# Antibody substitutions against a bacterial URI domain endonuclease

The target, a predicted bacterial endonuclease containing a URI domain: MSWAVYLIKCADNTFYTGVTTDIERRVNEHNTDDKKGAKYTRARRPVALVWSEEHPNRTKACQREYEIKRWPRAKKVELTGGI

The starting Fv, with VH and VL each numbered sequentially: VH: QVQLVQSGAEVKKPGASVKVSCKASGYTFAFFHMNWVRQATGQGLEWMGWIFPSNGFTGYAQKFQGRVTMTRNTSISTAYMELSSLRSEDTAVYYCARPGIGSRRYSFGYWGQGTTVTVSS VL: QSVLTQPPSVSAAPGQKVTISCSGSSSNIGRDYVSWYQQLPGTAPKLLIYDNDERPSGIPDRFSGSKSGTSATLGITGLQTGDEADYYCGTHDPNPGNPAVFGGGTKLTVL

Backbone model:
Amino acid sequence: MSWAVYLIKCADNTFYTGVTTDIERRVNEHNTDDKKGAKYTRARRPVALVWSEEHPNRTKACQREYEIKRWPRAKKVELTGGI
Amino acid sequence: QVQLVQSGAEVKKPGASVKVSCKASGYTFAFFHMNWVRQATGQGLEWMGWIFPSNGFTGYAQKFQGRVTMTRNTSISTAYMELSSLRSEDTAVYYCARPGIGSRRYSFGYWGQGTTVTVSS
Amino acid sequence: QSVLTQPPSVSAAPGQKVTISCSGSSSNIGRDYVSWYQQLPGTAPKLLIYDNDERPSGIPDRFSGSKSGTSATLGITGLQTGDEADYYCGTHDPNPGNPAVFGGGTKLTVL
């Protein structure tokens, strides 16, 4: 089972970072599911995947997510390669 | 099991273009950046750029800006790299590559077998 | 020009240990993670080390990595003739032009 850290870009051009075992499902939840999505992204739909990174377990993925969440916007833009 | 399978060798004349393909399997193609790296005979590795297949956005090394175009067709899980205005210095093996599990974006765990492009008159 | 500097060659006998250095700067190795690749003759590169010192599944623990300041080191113990290859370091550099940078490569000869 593979864990992923992902970055989605919201309609207001802000970023949201999360972890999941299923990127397609999670992005769909952010866009369409008011219960399983997130309050932040629900207010800023549509969202689009702009980056992901696979990790071997949840602990590694969550550590990476925490690191990325604290980055300034410019560093998150570097991660996506300029988007 | 992740596989990246590239198109066959190409022989081109100076001034022509070449388009190399990279067909991905064993993972969801749309969700991970695909990178292109080349290596001239007896030389080191040179990163050319990436494409994010989900949205088609690209980033190119400055050296190749204006000559390289990276595209994809997500329905067949295939990435493409086209290099135009070829010169003899473009003779190299061209690789597609993707980040590995646990690694950072520019840490390439999966590589295609390489496509040799020879530019000669 | 290579942003990361590696010795052009190193050699050692079977069973011995060798280290390969990779020198960078504060904009790359000093702030970001280092990878190492093995390239056997006629093959694509293979990831040996990521995140400075982590091994992908299937890479034996006689391959090790470390990073200090703006430099990184690949260590190989128990050298085998099958280890003869070119070795490259790589990292991210956010400077304009080429965010993915590699060292110039080191040829390892096992005598």

All structures and binding outcomes here come from computational prediction, not from measurement.

## The VH loops and the target strand

Problem. Round 1 combines VH H33I+S103M, in CDR-H1 and CDR-H3, with VL Y33L in CDR-L1. How does this compare with the starting baseline?

Solution. Predicted binding is far weaker. In the baseline, VH His33 rests against target Trp51, while VH Ser103 and VL Tyr33 only graze the target. Losing the histidine ring may matter, but the variant has no reliable modelled placement and the substitutions cannot be separated.

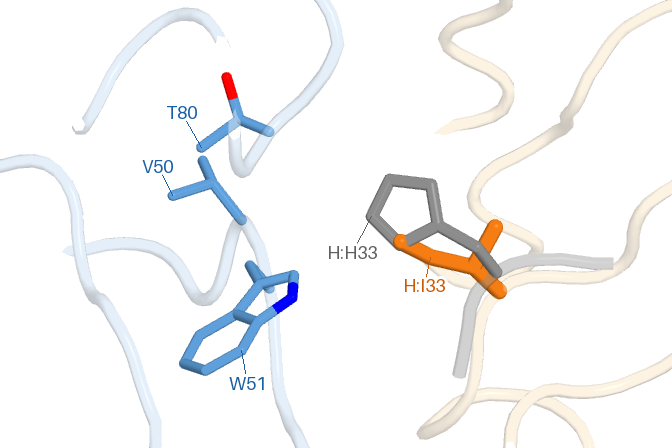
VH H33I overlaid on the baseline pose near target Val50, Trp51 and Thr80, with the old side chain gray, the new one orange and the target blue. These views use one predicted model apiece and draw its polar contacts as dashes; the text counts only contacts that most of the models share.

Problem. What does VH F52Y, in CDR-H2, do in round 2?

Solution. Computed binding goes down. Tyrosine covers target Leu49, Val50 and Trp51 just as phenylalanine does, and VH Phe32 even gains contact with target Glu53. The contacts do not explain the loss, though a hydroxyl may be poorly accommodated on this nonpolar stretch.

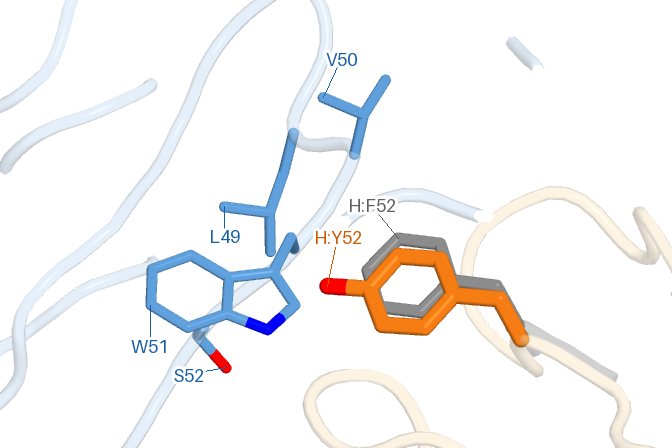
VH F52Y beside target Leu49, Val50 and Trp51.

Problem. Round 3 tries VH F52W. How does tryptophan fare at the same position?

Solution. It is predicted to be strongly deleterious. Where phenylalanine lies along target Leu49 to Trp51, tryptophan yields no dependable arrangement. Together with round 2, this suggests little room for anything larger than phenylalanine.

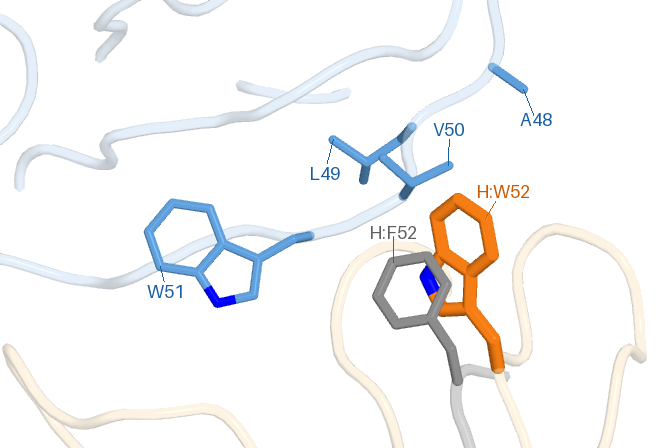
VH F52W with target Ala48 through Trp51.

Problem. Round 4 alters all three VH loops with F32K+F57Y+I101L. What follows?

Solution. The variant is expected to be a much weaker binder. VH Lys32 forms a salt bridge to target Glu54 but loses phenylalanine's contact with Ser52. VH Tyr57 still meets target Ile83, whereas VH Leu101 loses target Pro56 and VH Arg104 stops packing against target Arg64. The new charge pair apparently cannot make up for the lost packing.

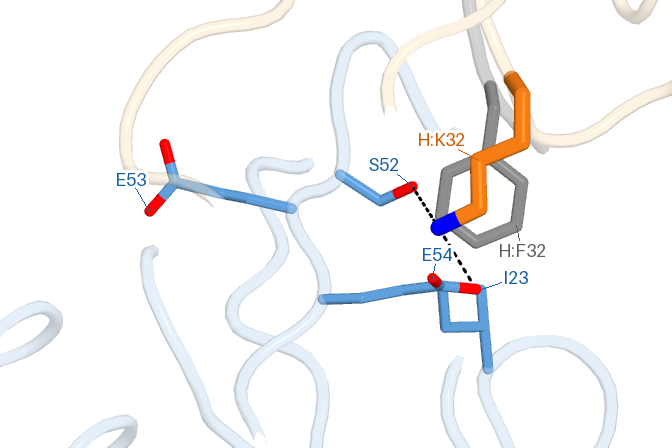
VH F32K near target Ser52, Glu53 and Glu54.

Problem. What happens in round 5, with VH F52W+R98N+R104W across CDR-H2 and CDR-H3?

Solution. Computed binding falls sharply, and the complex cannot be modelled with confidence. The substitutions remove the charges that pair VH Arg98 with target Glu54 and VH Arg104 with target Glu53. Since F52W is damaging alone, this says little about either arginine.

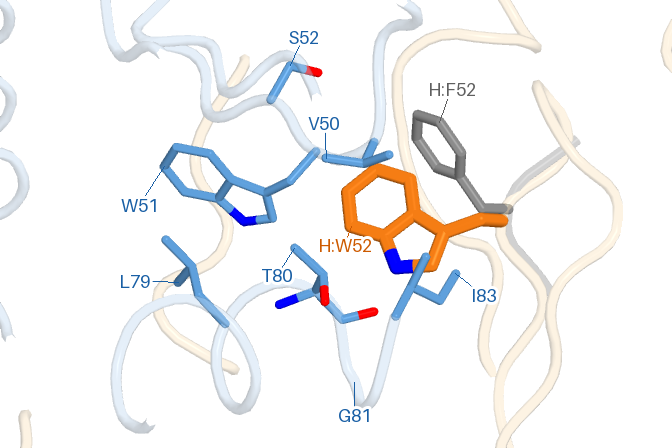
VH F52W superimposed on the baseline pose near target Val50, Trp51 and Ser52.

## Around the edges of the strand

Problem. Round 6 makes VH F57N in CDR-H2. What is the effect?

Solution. Predicted binding is stronger, and this becomes the baseline. VH Phe57 leans on the target's terminal Ile83, while asparagine has no lasting target contact. Contacts alone do not explain the gain; a small polar residue may suit this peripheral position better.

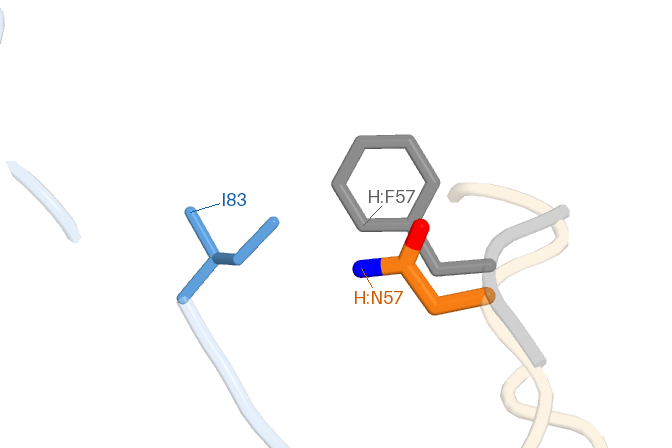
VH F57N beside target Ile83.

Problem. How does VH I101P, in CDR-H3, perform in round 7?

Solution. It is predicted to be deleterious. Isoleucine spans target Glu54, His55 and Pro56, whereas proline only brushes Glu54. Target Arg64 gains a backbone hydrogen bond with VH Ser103 but loses packing with VH Arg104. Proline probably both covers less surface and reshapes the loop.

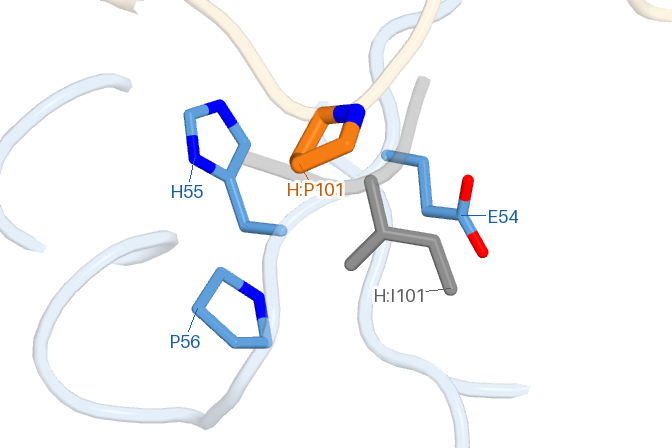
VH I101P with target Glu54, His55 and Pro56.

Problem. Round 8 introduces VH F31V in CDR-H1. Which way does the prediction move?

Solution. Computed binding goes up, and the substitution is kept. Valine preserves packing against target Ile23 and Leu49 and the backbone hydrogen bond to Ser52. The ring's contact with target Glu24 passes to VH Thr28, suggesting that a compact hydrophobic residue lets the loop settle better.

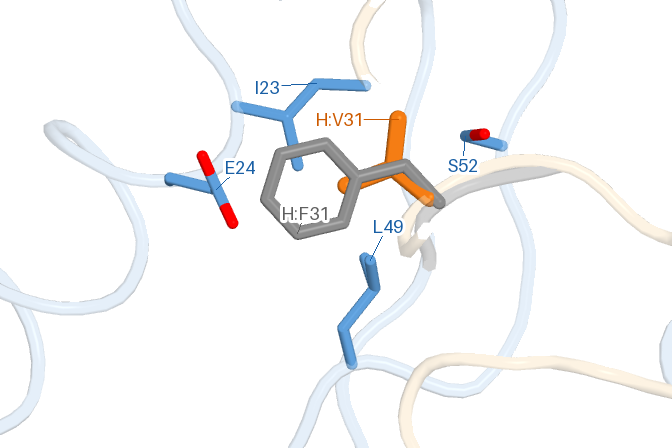
VH F31V among target Ile23, Glu24, Leu49 and Ser52.

## CDR-H3 and its neighbours

Problem. What does VH R105Y, in CDR-H3, bring in round 9?

Solution. Predicted binding is weaker. Arginine donates hydrogen bonds to the backbone of target Glu78 and Leu79, near a helix end. Tyrosine replaces these with packing against target Trp51 and Leu79, which seems a poor exchange for the polar interactions.

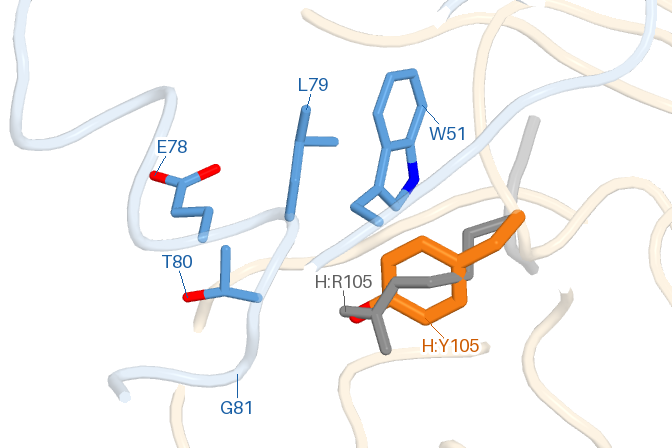
VH R105Y near target Trp51, Glu78 and Leu79.

Problem. Round 10 combines VH F32L+G102R+R104K in CDR-H1 and CDR-H3. What is the net result?

Solution. The set is predicted to be about neutral, so the baseline stands. VH Leu32 keeps target Ser52 and Glu54 but loses Glu53, and VH Lys104 lacks arginine's salt bridge to that same glutamate. VH Arg102 retains the backbone bond to target Glu54 and adds packing with His55 and Pro56, although it approaches the positive Lys60. Gains and losses may cancel.

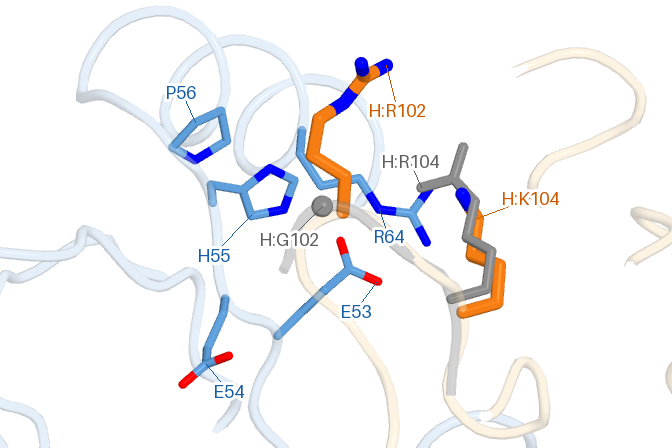
VH G102R+R104K with target Glu53 through Pro56 and Arg64.

Problem. How does round 11 turn out, with VH S54Y+R104N+R105S in CDR-H2 and CDR-H3?

Solution. This variant is expected to be a stronger binder and becomes the baseline. VH Tyr54 lies against target Leu49, which serine hardly reaches. VH Asn104 gives up the salt bridge to target Glu53 but removes a positive charge beside target Arg64, which now packs with VH Ser103 and hydrogen-bonds to its backbone. VH Ser105 bonds to target Trp51 instead of the Glu78 and Leu79 backbone. Added packing and reduced repulsion are both plausible causes, but no single substitution can be credited.

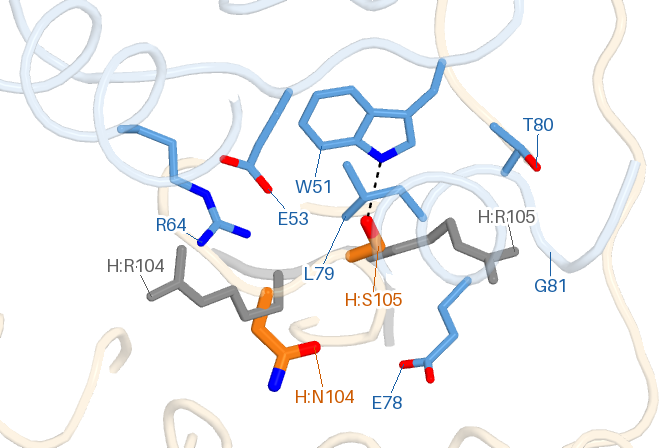
VH R104N+R105S near target Trp51, Glu53, Arg64 and Leu79.

Problem. Round 12 tests VH N55D+I101L+G102D in the same two loops. What is expected?

Solution. Predicted binding is much weaker, with no trustworthy placement of the variant. In the baseline, VH Asn55 skims target Leu49, VH Ile101 covers target Glu54 to Pro56, and the VH Gly102 backbone bonds to target Glu54 and His55. Aspartate may be repelled by this acidic strand, though I101L also appears in the unfavorable round 4.

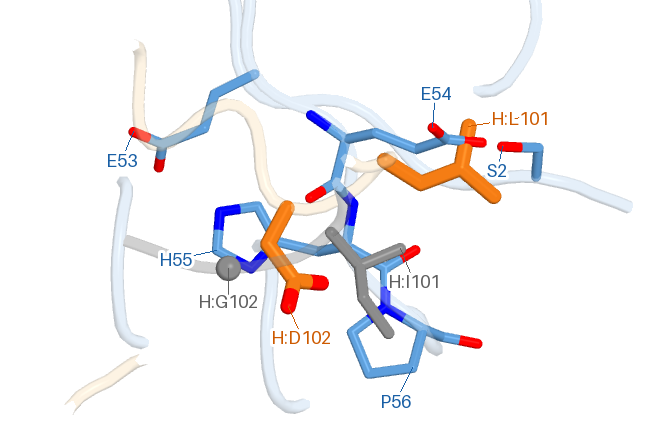
VH I101L+G102D overlaid on the baseline pose beside target Glu53 through Pro56.

Problem. What about VH W50Y+G102E+S103M, again in CDR-H2 and CDR-H3, in round 13?

Solution. Computed binding drops steeply. Like tryptophan, VH Tyr50 touches target Gly81, and it adds a hydrogen bond to the Thr80 backbone. VH Glu102 keeps the bond to target Glu54, trades the His55 bond for packing, and reaches Pro56 and Lys60, forming a salt bridge with the latter. VH Met103, however, loses serine's hold on target Arg64. That loss, or the extra negative charge near the acidic strand, may outweigh the additions.

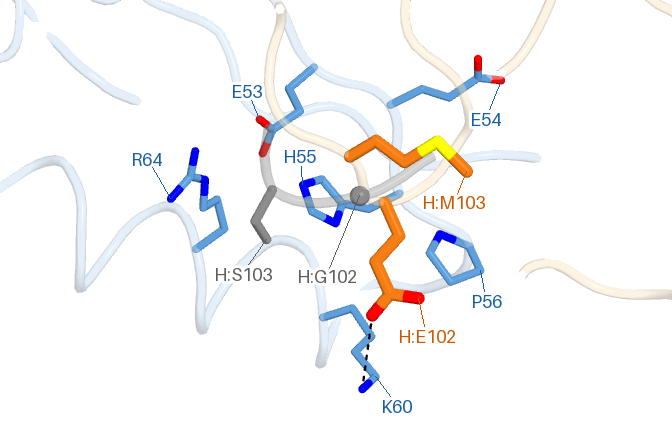
VH G102E+S103M with target Glu54, His55, Lys60 and Arg64.

Problem. Round 14 makes VH G102Y alone. How does CDR-H3 respond?

Solution. The substitution is predicted to be highly deleterious. Glycine's backbone bonds to target Glu54 and His55 disappear, and tyrosine only grazes Glu54 and Pro56. VH Ser103 loses target Arg64 and VH Thr28 loses target Glu24, although VH Ser105 gains a backbone bond to target Glu53. The rigid ring probably displaces the loop in a way that the flexible arginine of round 10 does not.

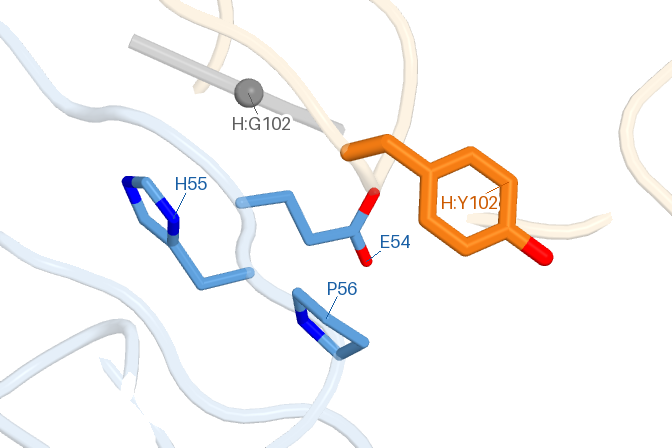
VH G102Y beside target Glu54, His55 and Pro56.

## The VL side

Problem. What does VL P94V, in CDR-L3, do in round 15?

Solution. Predicted binding is essentially unchanged, and the baseline is retained. Proline makes only glancing contact with target Glu78 and valine has no persistent partner, so little seems to be at stake.

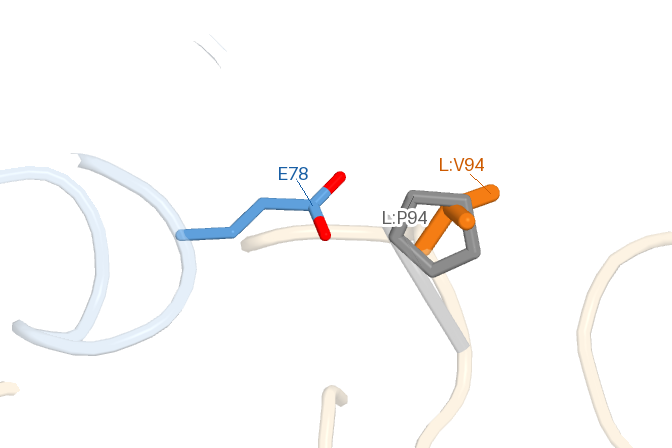
VL P94V near target Glu78.

## The whole interface

The best design comes from round 11 and carries VH F31V+S54Y+F57N+R104N+R105S, with VL unchanged. Its interface is confidently modelled, and its predicted binding is far stronger than that of the starting Fv.

Its sequence: VH: QVQLVQSGAEVKKPGASVKVSCKASGYTFAVFHMNWVRQATGQGLEWMGWIFPYNGNTGYAQKFQGRVTMTRNTSISTAYMELSSLRSEDTAVYYCARPGIGSNSYSFGYWGQGTTVTVSS VL: QSVLTQPPSVSAAPGQKVTISCSGSSSNIGRDYVSWYQQLPGTAPKLLIYDNDERPSGIPDRFSGSKSGTSATLGITGLQTGDEADYYCGTHDPNPGNPAVFGGGTKLTVL

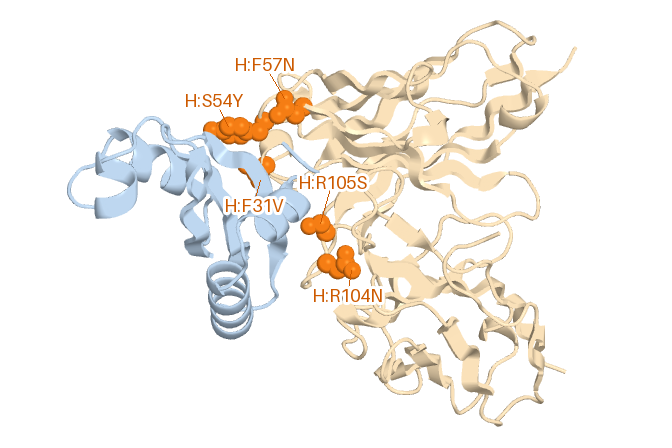
The whole complex, with the target pale blue, the binder pale orange and side chains that differ from the start as orange spheres.

Along the target strand from Leu49 to Glu54, the predictions favor well-sized packing residues: a compact valine at VH 31 and phenylalanine at VH 52, accompanied by the rings of VH Phe32, His33 and Tyr54. At the peripheral VH 57, they prefer a small polar asparagine to phenylalanine.

In CDR-H3, they favor a branched hydrophobic Ile101, a Gly102 backbone bonded to the target strand, and small neutral polar residues at VH 103 to 105, facing target Arg64 and Trp51. The best design also keeps salt bridges from VH Arg98 to target Glu54 and from VL Glu54 to target Lys60, though neither is tested alone.

The predictions disfavor larger rings at VH 52, proline at VH 101 and tyrosine at VH 102 or 105. Acidic residues at VH 102 and methionine at VH 103 are suspect too, but appear only in combinations. Overall, close fit and preserved backbone hydrogen bonds are favored over simply adding salt bridges.